Design review: a nanobody against a Brucella nuclear transport factor 2 family protein

The starting design is a nanobody (VHH) modelled against the strands of a nuclear transport factor 2 family protein from Brucella, binding through its framework as well as its CDR loops. All structures here are computed, and so is every judgment of whether a change raises, lowers or preserves binding.

Target sequence: MNVETFLQADRLRHDAFIAGDTDVLNRLMADECLYIHTTGNIDRKDELINKIASRALIYHAIENSVDHAILYENNTAIIAGRLRMSLERTGIPAAVHIRYCCAWKHDTTGPQMISWQSTPLAAS

Starting design, numbered sequentially rather than by an antibody scheme: QVQLQESGGGLVQAGGSLRLSCAASGSTIRNNFPGWYRQAPGKQREFVAISMEGQTNPAGSVKGRFTISRDNAKNTVYLQMNSLEPEDTAVYYCNVLTPRSNYWGQGTQVTVSA

Folding the sequences together gives this model.
């Protein structure tokens, strides 16, 4: 398989975040996923999906620029890039600009994200 | 400080149109996230639309009827509301998100009569 498979899955994940589509998120996130927010907080898969389902976390817009994509053994990818995002945390709107790194695996059920981490970019 | 002033609200018949404006001062909207929220009586404030440079995102409930736009030279964001229905009745708030803070206008009333 090629890196485009993982890049497409990541685009679908961003769209699912904006749509609040928890069915798609359940398919695209591995059960073992560690989602590290720019605040340093870690959500497990169920914790993150519950925040989206309850609307405690709402994504309104995501601009993504992929900087690097590295494929290993045809079944694992590391993607790094930059995001500008508009979101709400518990009803409070926020703007976020970050450098991210995420890892993906591909098994019999398709591509699944296994980690996400982000670092704030200075843009004051 | 960013200051936001909404205008263009009012009373309109169902099926009609209104254009809201929000003039910003104290900071530019170009590199920030101007948008609109609304609050109907007895309801939580809800997202209507946001503008990012190069793209826009309306809420699903208003997609196809409402269009957000901006004029960076006038430092102004607009909400064109078409095919208005009574359930669109609300106070509409301009919002600008910056990396430092989250700024709100005072709101403008939109009332849609049957």

In CDR1, Phe33 lies against the target's Arg84, Met85, Ser86 and Ala95, and the Asn31 backbone hydrogen-bonds to Arg84. In CDR2, Met52 covers target Ala61, Glu63 and Arg84, while Asn57 bonds to the backbone of target His60, which framework Phe47 also meets. The target's Pro93 is surrounded by framework Tyr37 and Trp104 and by Leu97 and Asn102 of CDR3. Asn102 bonds to the Pro93 backbone, and Tyr37 to target Glu88. Each mutant is made from, and compared with, the best design so far, called the incumbent.

The predicted effect of I50P on binding is detrimental. Ile50 in CDR2 only brushes the target's His60, Ala61 and Ser86, yet the mutant has no reliable docked structure. Proline removes a backbone hydrogen-bond donor and suits strands poorly, so it may disturb the support for CDR2. Ile50 stays.

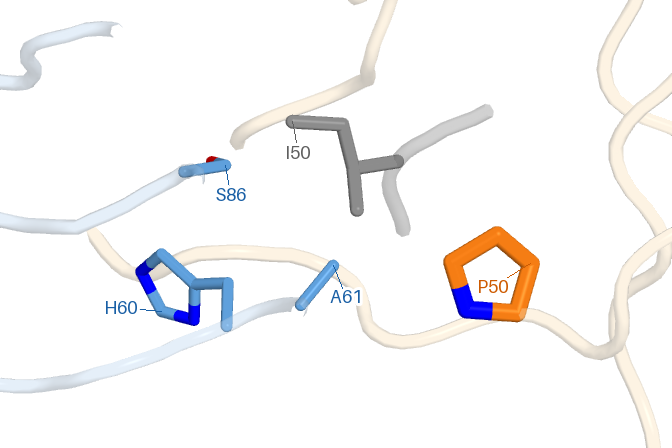
I50P laid onto the earlier pose near target His60, Ala61 and Ser86, with the old side chain gray, the new one orange and target residues blue. These views use one predicted model apiece and draw its polar contacts as dashes; the description keeps to bonds found in a majority of the models.

With P99G+R100N, the binder is predicted to bind more strongly than the incumbent. Both CDR3 positions have little or no target contact before or after. Elsewhere, Ile50 settles against target Ser86 and Met52 reaches Met85, while the hydrogen bonds from Asn31 and Tyr37 drop out. A more flexible loop may let the binder reseat, but the contacts do not clearly explain the gain. Both substitutions are carried forward.

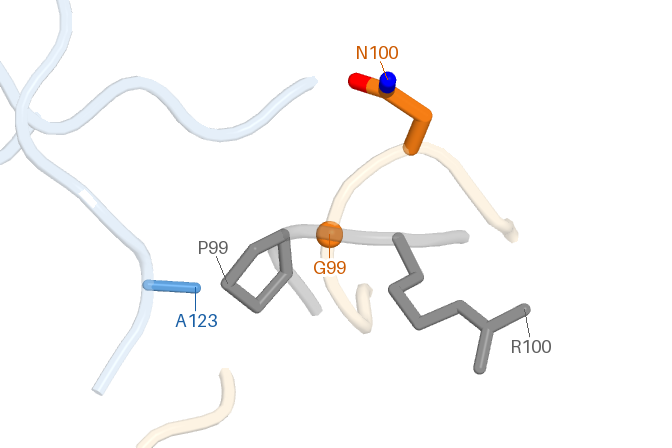
P99G+R100N, with target Ala123.

E53T renders the binder more potent at binding the target, as modelled. Glu53 in CDR2 only grazes the target's Glu63 and Arg84, whereas Thr53 hydrogen-bonds to Glu63 through both backbone and side chain. Met52 also extends to target Ser86. The likely reason is that a short hydroxyl donor suits a carboxylate better than a second negative charge does. This mutant becomes the incumbent.

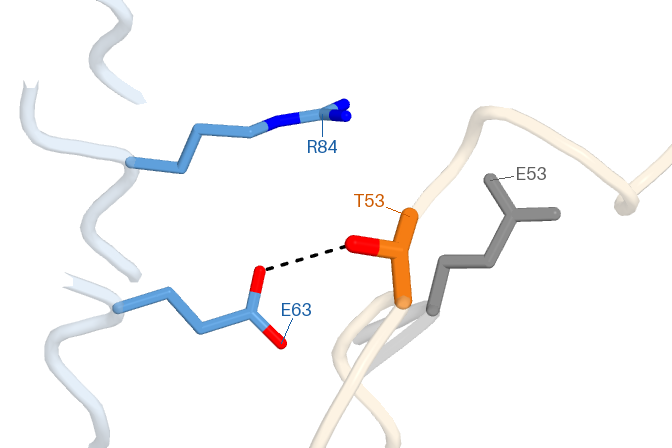
E53T, with target Glu63 and Arg84.

The predicted verdict on I50L+N57L is much weaker binding. In the incumbent, Ile50 rests against target Ser86 and Asn57 bonds to the His60 backbone; the mutant cannot be placed with confidence. Leucine cannot make the asparagine's bond, and it branches differently from isoleucine, so either substitution could be responsible. Neither is kept.

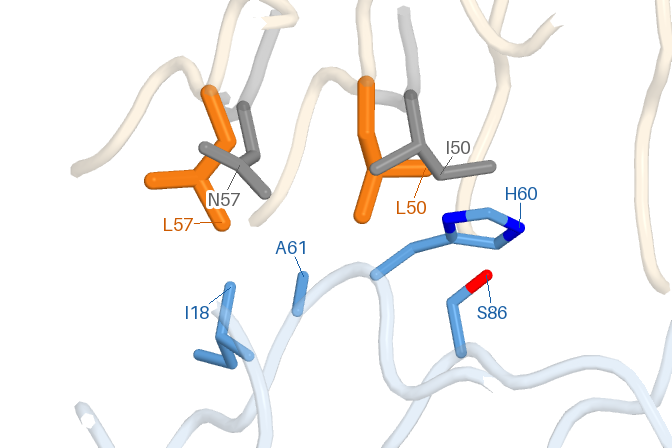
I50L+N57L, with target Ile18, His60, Ala61 and Ser86.

Per the model, T53R+N95G+N102L probably lowers affinity sharply. No dependable pose emerges. The substitutions remove Thr53, which bonds to target Glu63, Asn102, which bonds to the Pro93 backbone, and Asn95, which lies at the edge of Pro93. Arginine might seem a natural partner for Glu63, but its own effect cannot be read from this combination. The incumbent stands.

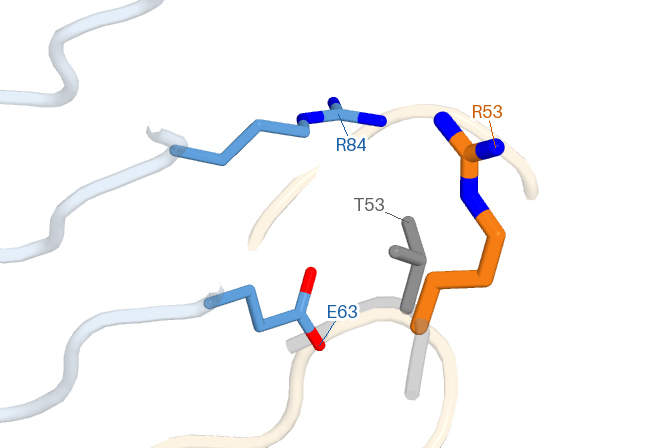
T53R laid onto the earlier pose, with target Glu63 and Arg84.

The computed effect of N57T+L97D is unfavorable. Thr57 touches target Ala61 but lacks the bond to the His60 backbone. Asp97 keeps leucine's contact with target Ala94 and Ala95 and adds a bond to the Ala95 backbone, while letting go of Pro93. The new bond may not repay the lost one and the cost of putting a charge on a nonpolar patch. Both substitutions are dropped.

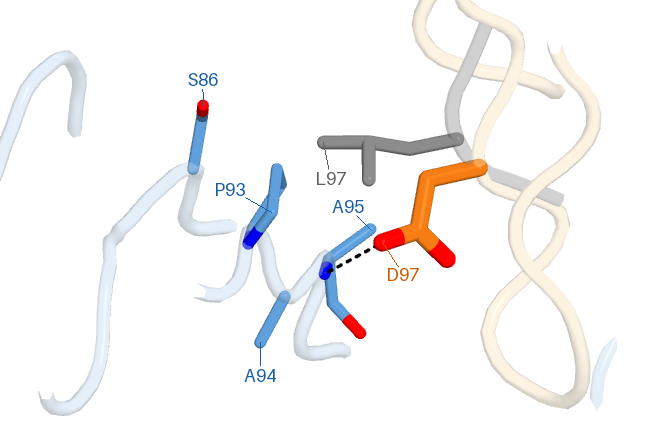
L97D, with target Ser86, Pro93, Ala94 and Ala95.

The N57G mutant is expected to bind more weakly than the incumbent. Without a side chain, position 57 loses its bond to the His60 backbone and makes no lasting contact. The binder's Gln55 also loses the bonds it has been making to target Ile62 and Glu63, and Met52 leaves Ser86. This single substitution suggests that Asn57 helps hold CDR2 against the target's strand, and the asparagine is retained.

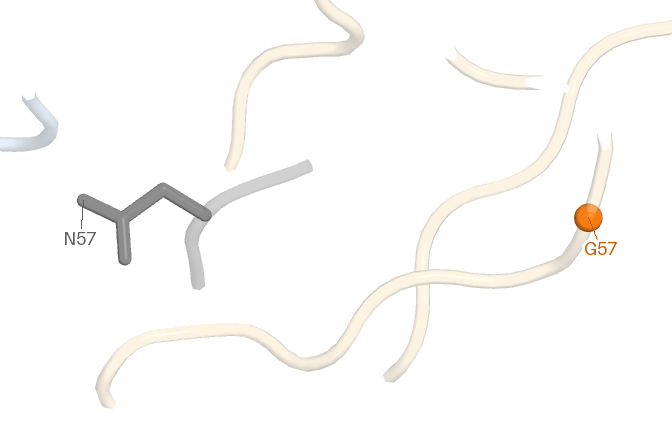
N57G, with the old binder laid onto the new pose and no target residue close enough to draw.

F33R+M52L renders the binder far less potent in the prediction. Phe33 lies against target Arg84 and Ala95, and Met52 spreads across Ala61, Glu63, Arg84, Met85 and Ser86. With both replaced, no trustworthy complex is found. Arginine would bring like charge up to Arg84, and branched leucine may not follow the surface as flexible methionine does, though the two effects are not separated. The incumbent is unchanged.

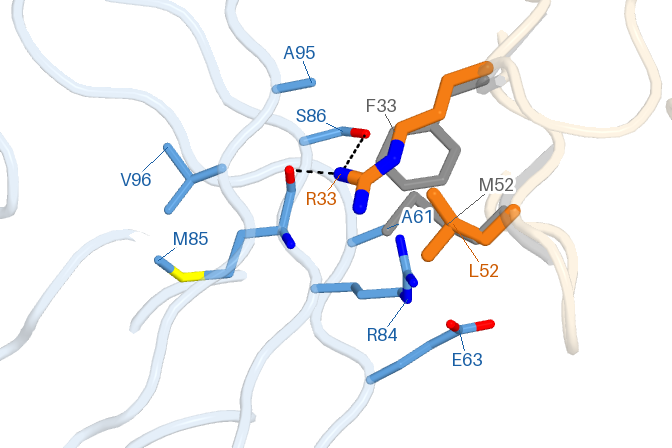
F33R+M52L, with target residues including Ala61, Glu63, Arg84, Ser86 and Ala95.

For Q55G, the computed verdict is that binding holds about steady. Gln55 bonds to the backbone of target Ile62 and, through its own backbone, to Glu63; glycine keeps neither bond. Phe33 shifts from Ala95 toward Ala61 and Glu63, Ile50 gains Ala61, and Met52 leaves Arg84 and Met85. The glutamine's bonds appear dispensable, perhaps because its neighbors repack. With no clear gain, the substitution is not adopted.

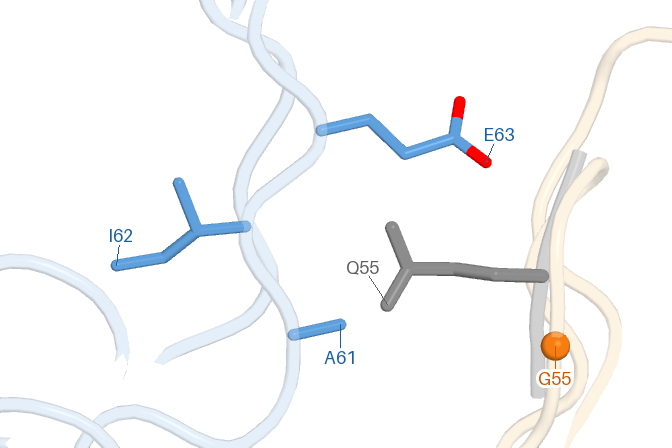
Q55G, with target Ala61, Ile62 and Glu63.

According to the model, T53I+G54P+G99S probably weakens binding greatly. Thr53 and the Gly54 backbone both bond to target Glu63 in the incumbent, while Gly99 just reaches Ala95. The mutant's placement is uncertain. Isoleucine lacks the hydroxyl and proline lacks the backbone NH, so a lost hold on Glu63 is plausible, though Ser99 may contribute. None of the three is kept.

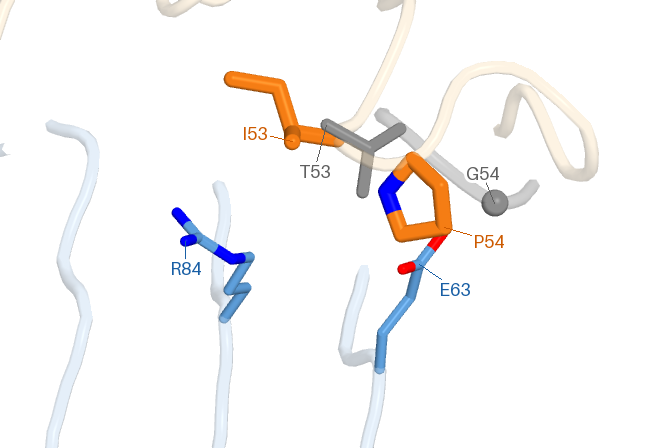
T53I+G54P, with target Glu63 and Arg84.

The effect of N57I+G99T on binding is predicted to be harmful. Ile57, like threonine before it, trades the His60 backbone bond for contact with target Ala61. Thr99 meets target Ala123, where glycine only skimmed Ala95. The added packing does not appear to replace the asparagine's bond, although Thr99 may carry a cost of its own. The incumbent remains.

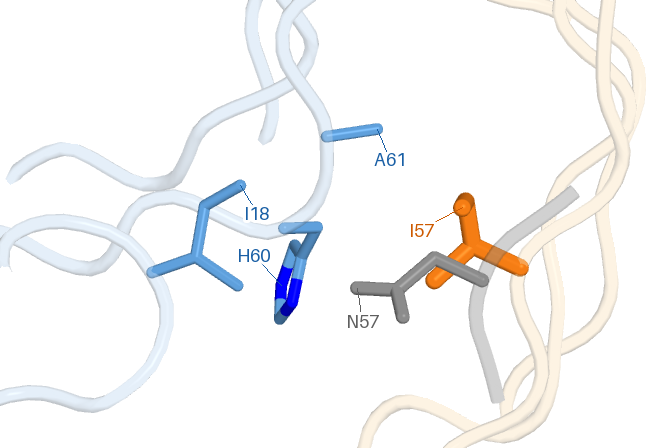
N57I, with target Ile18, His60 and Ala61.

With N32D+L97Q+N102Q, the binder is computed to bind more strongly than the incumbent. Gln97 gives up leucine's contact with target Pro93 and Ala94, keeps Ala95, and hydrogen-bonds to Ser86. Gln102 preserves the Pro93 backbone bond, and Asp32 comes only faintly into contact with Arg84. The binder's Asn100 now bonds to the backbone of target His97, while Phe33 moves from Ala95 to Glu63 and Met52 leaves Arg84 and Met85. The new polar links may explain the gain, but no one substitution can be credited. All three go forward.

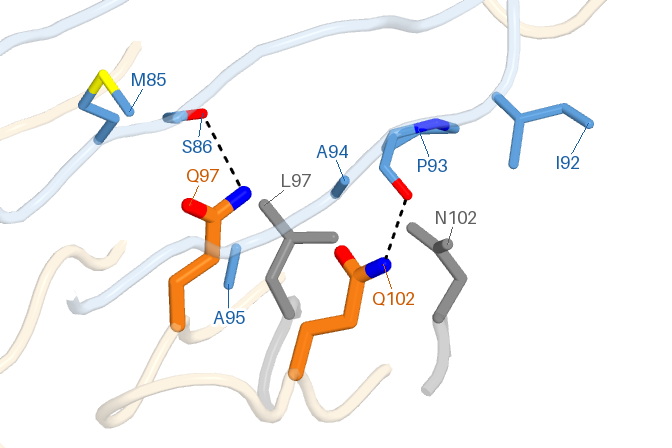
L97Q+N102Q, with target residues including Ser86, Pro93, Ala94 and Ala95.

D32A renders the binder more potent by prediction. Aspartate and alanine alike sit at the fringe of target Arg84, so there is no evident salt bridge to lose. The only new contact is closer packing of Thr53 against Glu63. Shedding a poorly paired charge may help, but the contacts say little. Ala32 joins the incumbent.

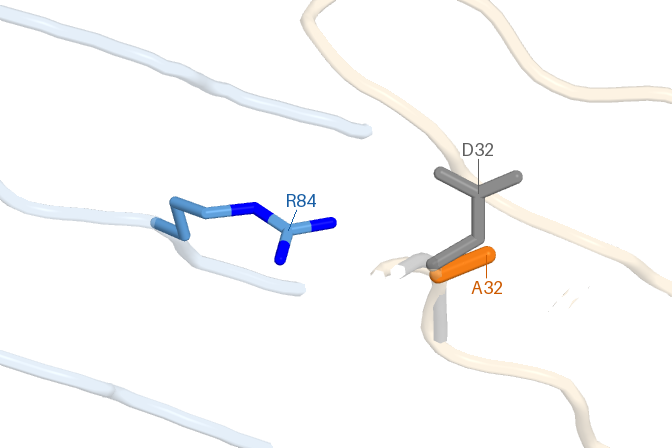
D32A, with target Arg84.

The modelled verdict on N31D+Q97L is a large loss of binding. Leu97 returns to target Pro93 and Ala94 and cannot bond to Ser86, while Asp31 loses the backbone bond to Arg84. The whole pose shifts, with Phe33 leaving Ala61, Glu63 and Met85 for Ala95. Leucine served in earlier incumbents, so the present arrangement may have come to depend on glutamine, though Asp31 could share the blame. Neither substitution is kept.

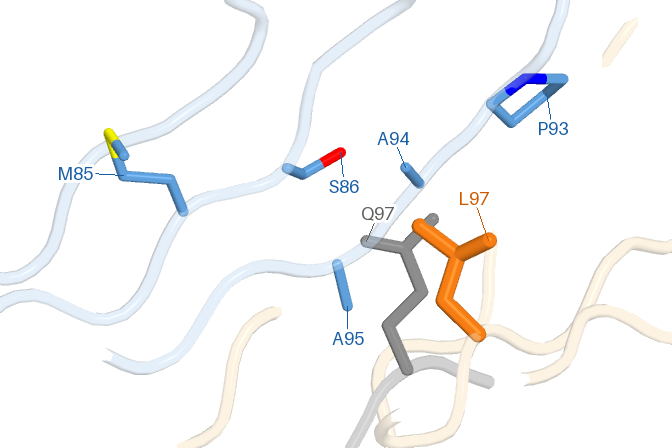
Q97L, with target Met85, Ser86, Pro93, Ala94 and Ala95.

Per the model, G54T+Q55K probably boosts affinity. In this incumbent, Gly54 is only marginally in touch with target Glu63 and Gln55 has no persistent contact, and the same holds for their replacements. Thr53 loses some packing against Glu63. Lysine might favor the nearby acid from a distance, but the contacts do not account for the improvement. The pair is carried forward.

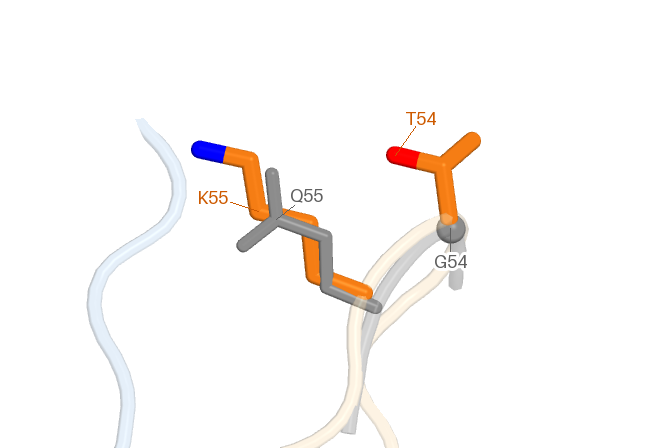
G54T+Q55K, with no target residue close enough to draw.

The predicted effect of R30S+N31D+S101D is roughly neutral. Position 30 stays clear of the target, position 101 still just skims Ala95, and Asp31 keeps the backbone bond to Arg84. Aspartate at 31 is therefore tolerated here, which points toward Q97L as the main cause of the earlier loss, though the surrounding sequences differ. The incumbent is retained.

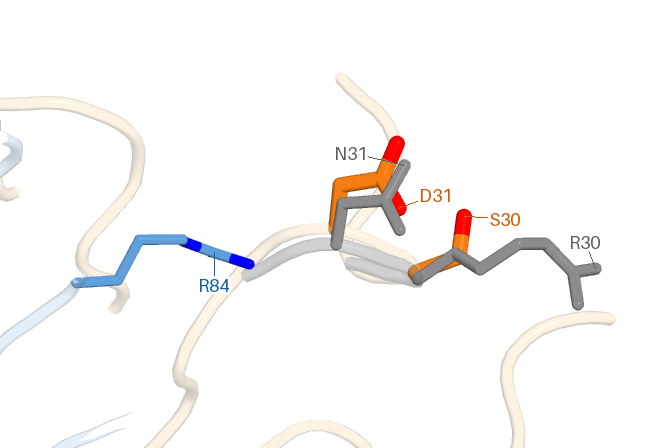
R30S+N31D, with target Arg84.

The best design overall is the one reached with G54T+Q55K. It carries N32A+E53T+G54T+Q55K+L97Q+P99G+R100N+N102Q, has a confidently modelled interface, and is predicted to bind far better than the start.

Final design: QVQLQESGGGLVQAGGSLRLSCAASGSTIRNAFPGWYRQAPGKQREFVAISMTTKTNPAGSVKGRFTISRDNAKNTVYLQMNSLEPEDTAVYYCNVQTGNSQYWGQGTQVTVSA

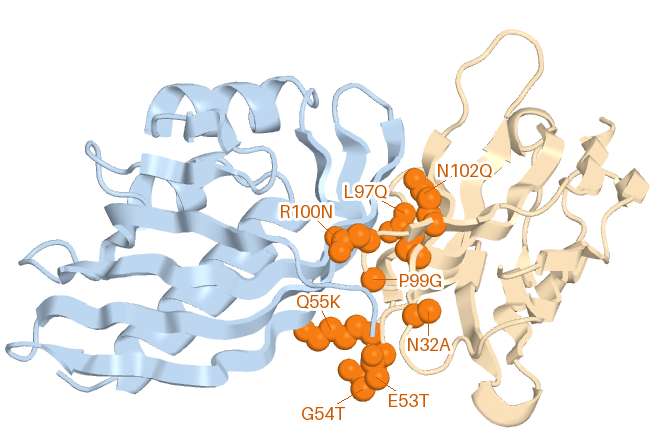
The whole final complex, with the target pale blue, the binder pale orange and side chains that differ from the start as orange spheres.

The predictions favor a binder that combines nonpolar cover of this target's strands with hydrogen bonds from uncharged side chains. The clearest preferences are a small hydroxyl donor at binder position 53 for target Glu63, and asparagine at 57 for the His60 backbone; every mutant that replaces Thr53 or Asn57 fares worse. In CDR3, with less direct evidence, they favor glutamine at 97 for Ser86, an amide at 102 for the Pro93 backbone, and a Gly99 and Asn100 loop, whose asparagine ends up bonded to the backbones of target His97 and Leu121.

The nonpolar cover comes from Phe33, Ile50 and Met52 over the target's His60, Ala61, Glu63, Arg84 and Met85, with Phe47 against His60 and Tyr37 and Trp104 against Pro93. Alanine is preferred to aspartate at 32, while positions 30, 31, 55 and 101 appear to leave some freedom. The predictions argue against proline at 50, an acid at 53 beside Glu63, replacing Phe33 and Met52 together, and trading the polar anchors for hydrophobic side chains.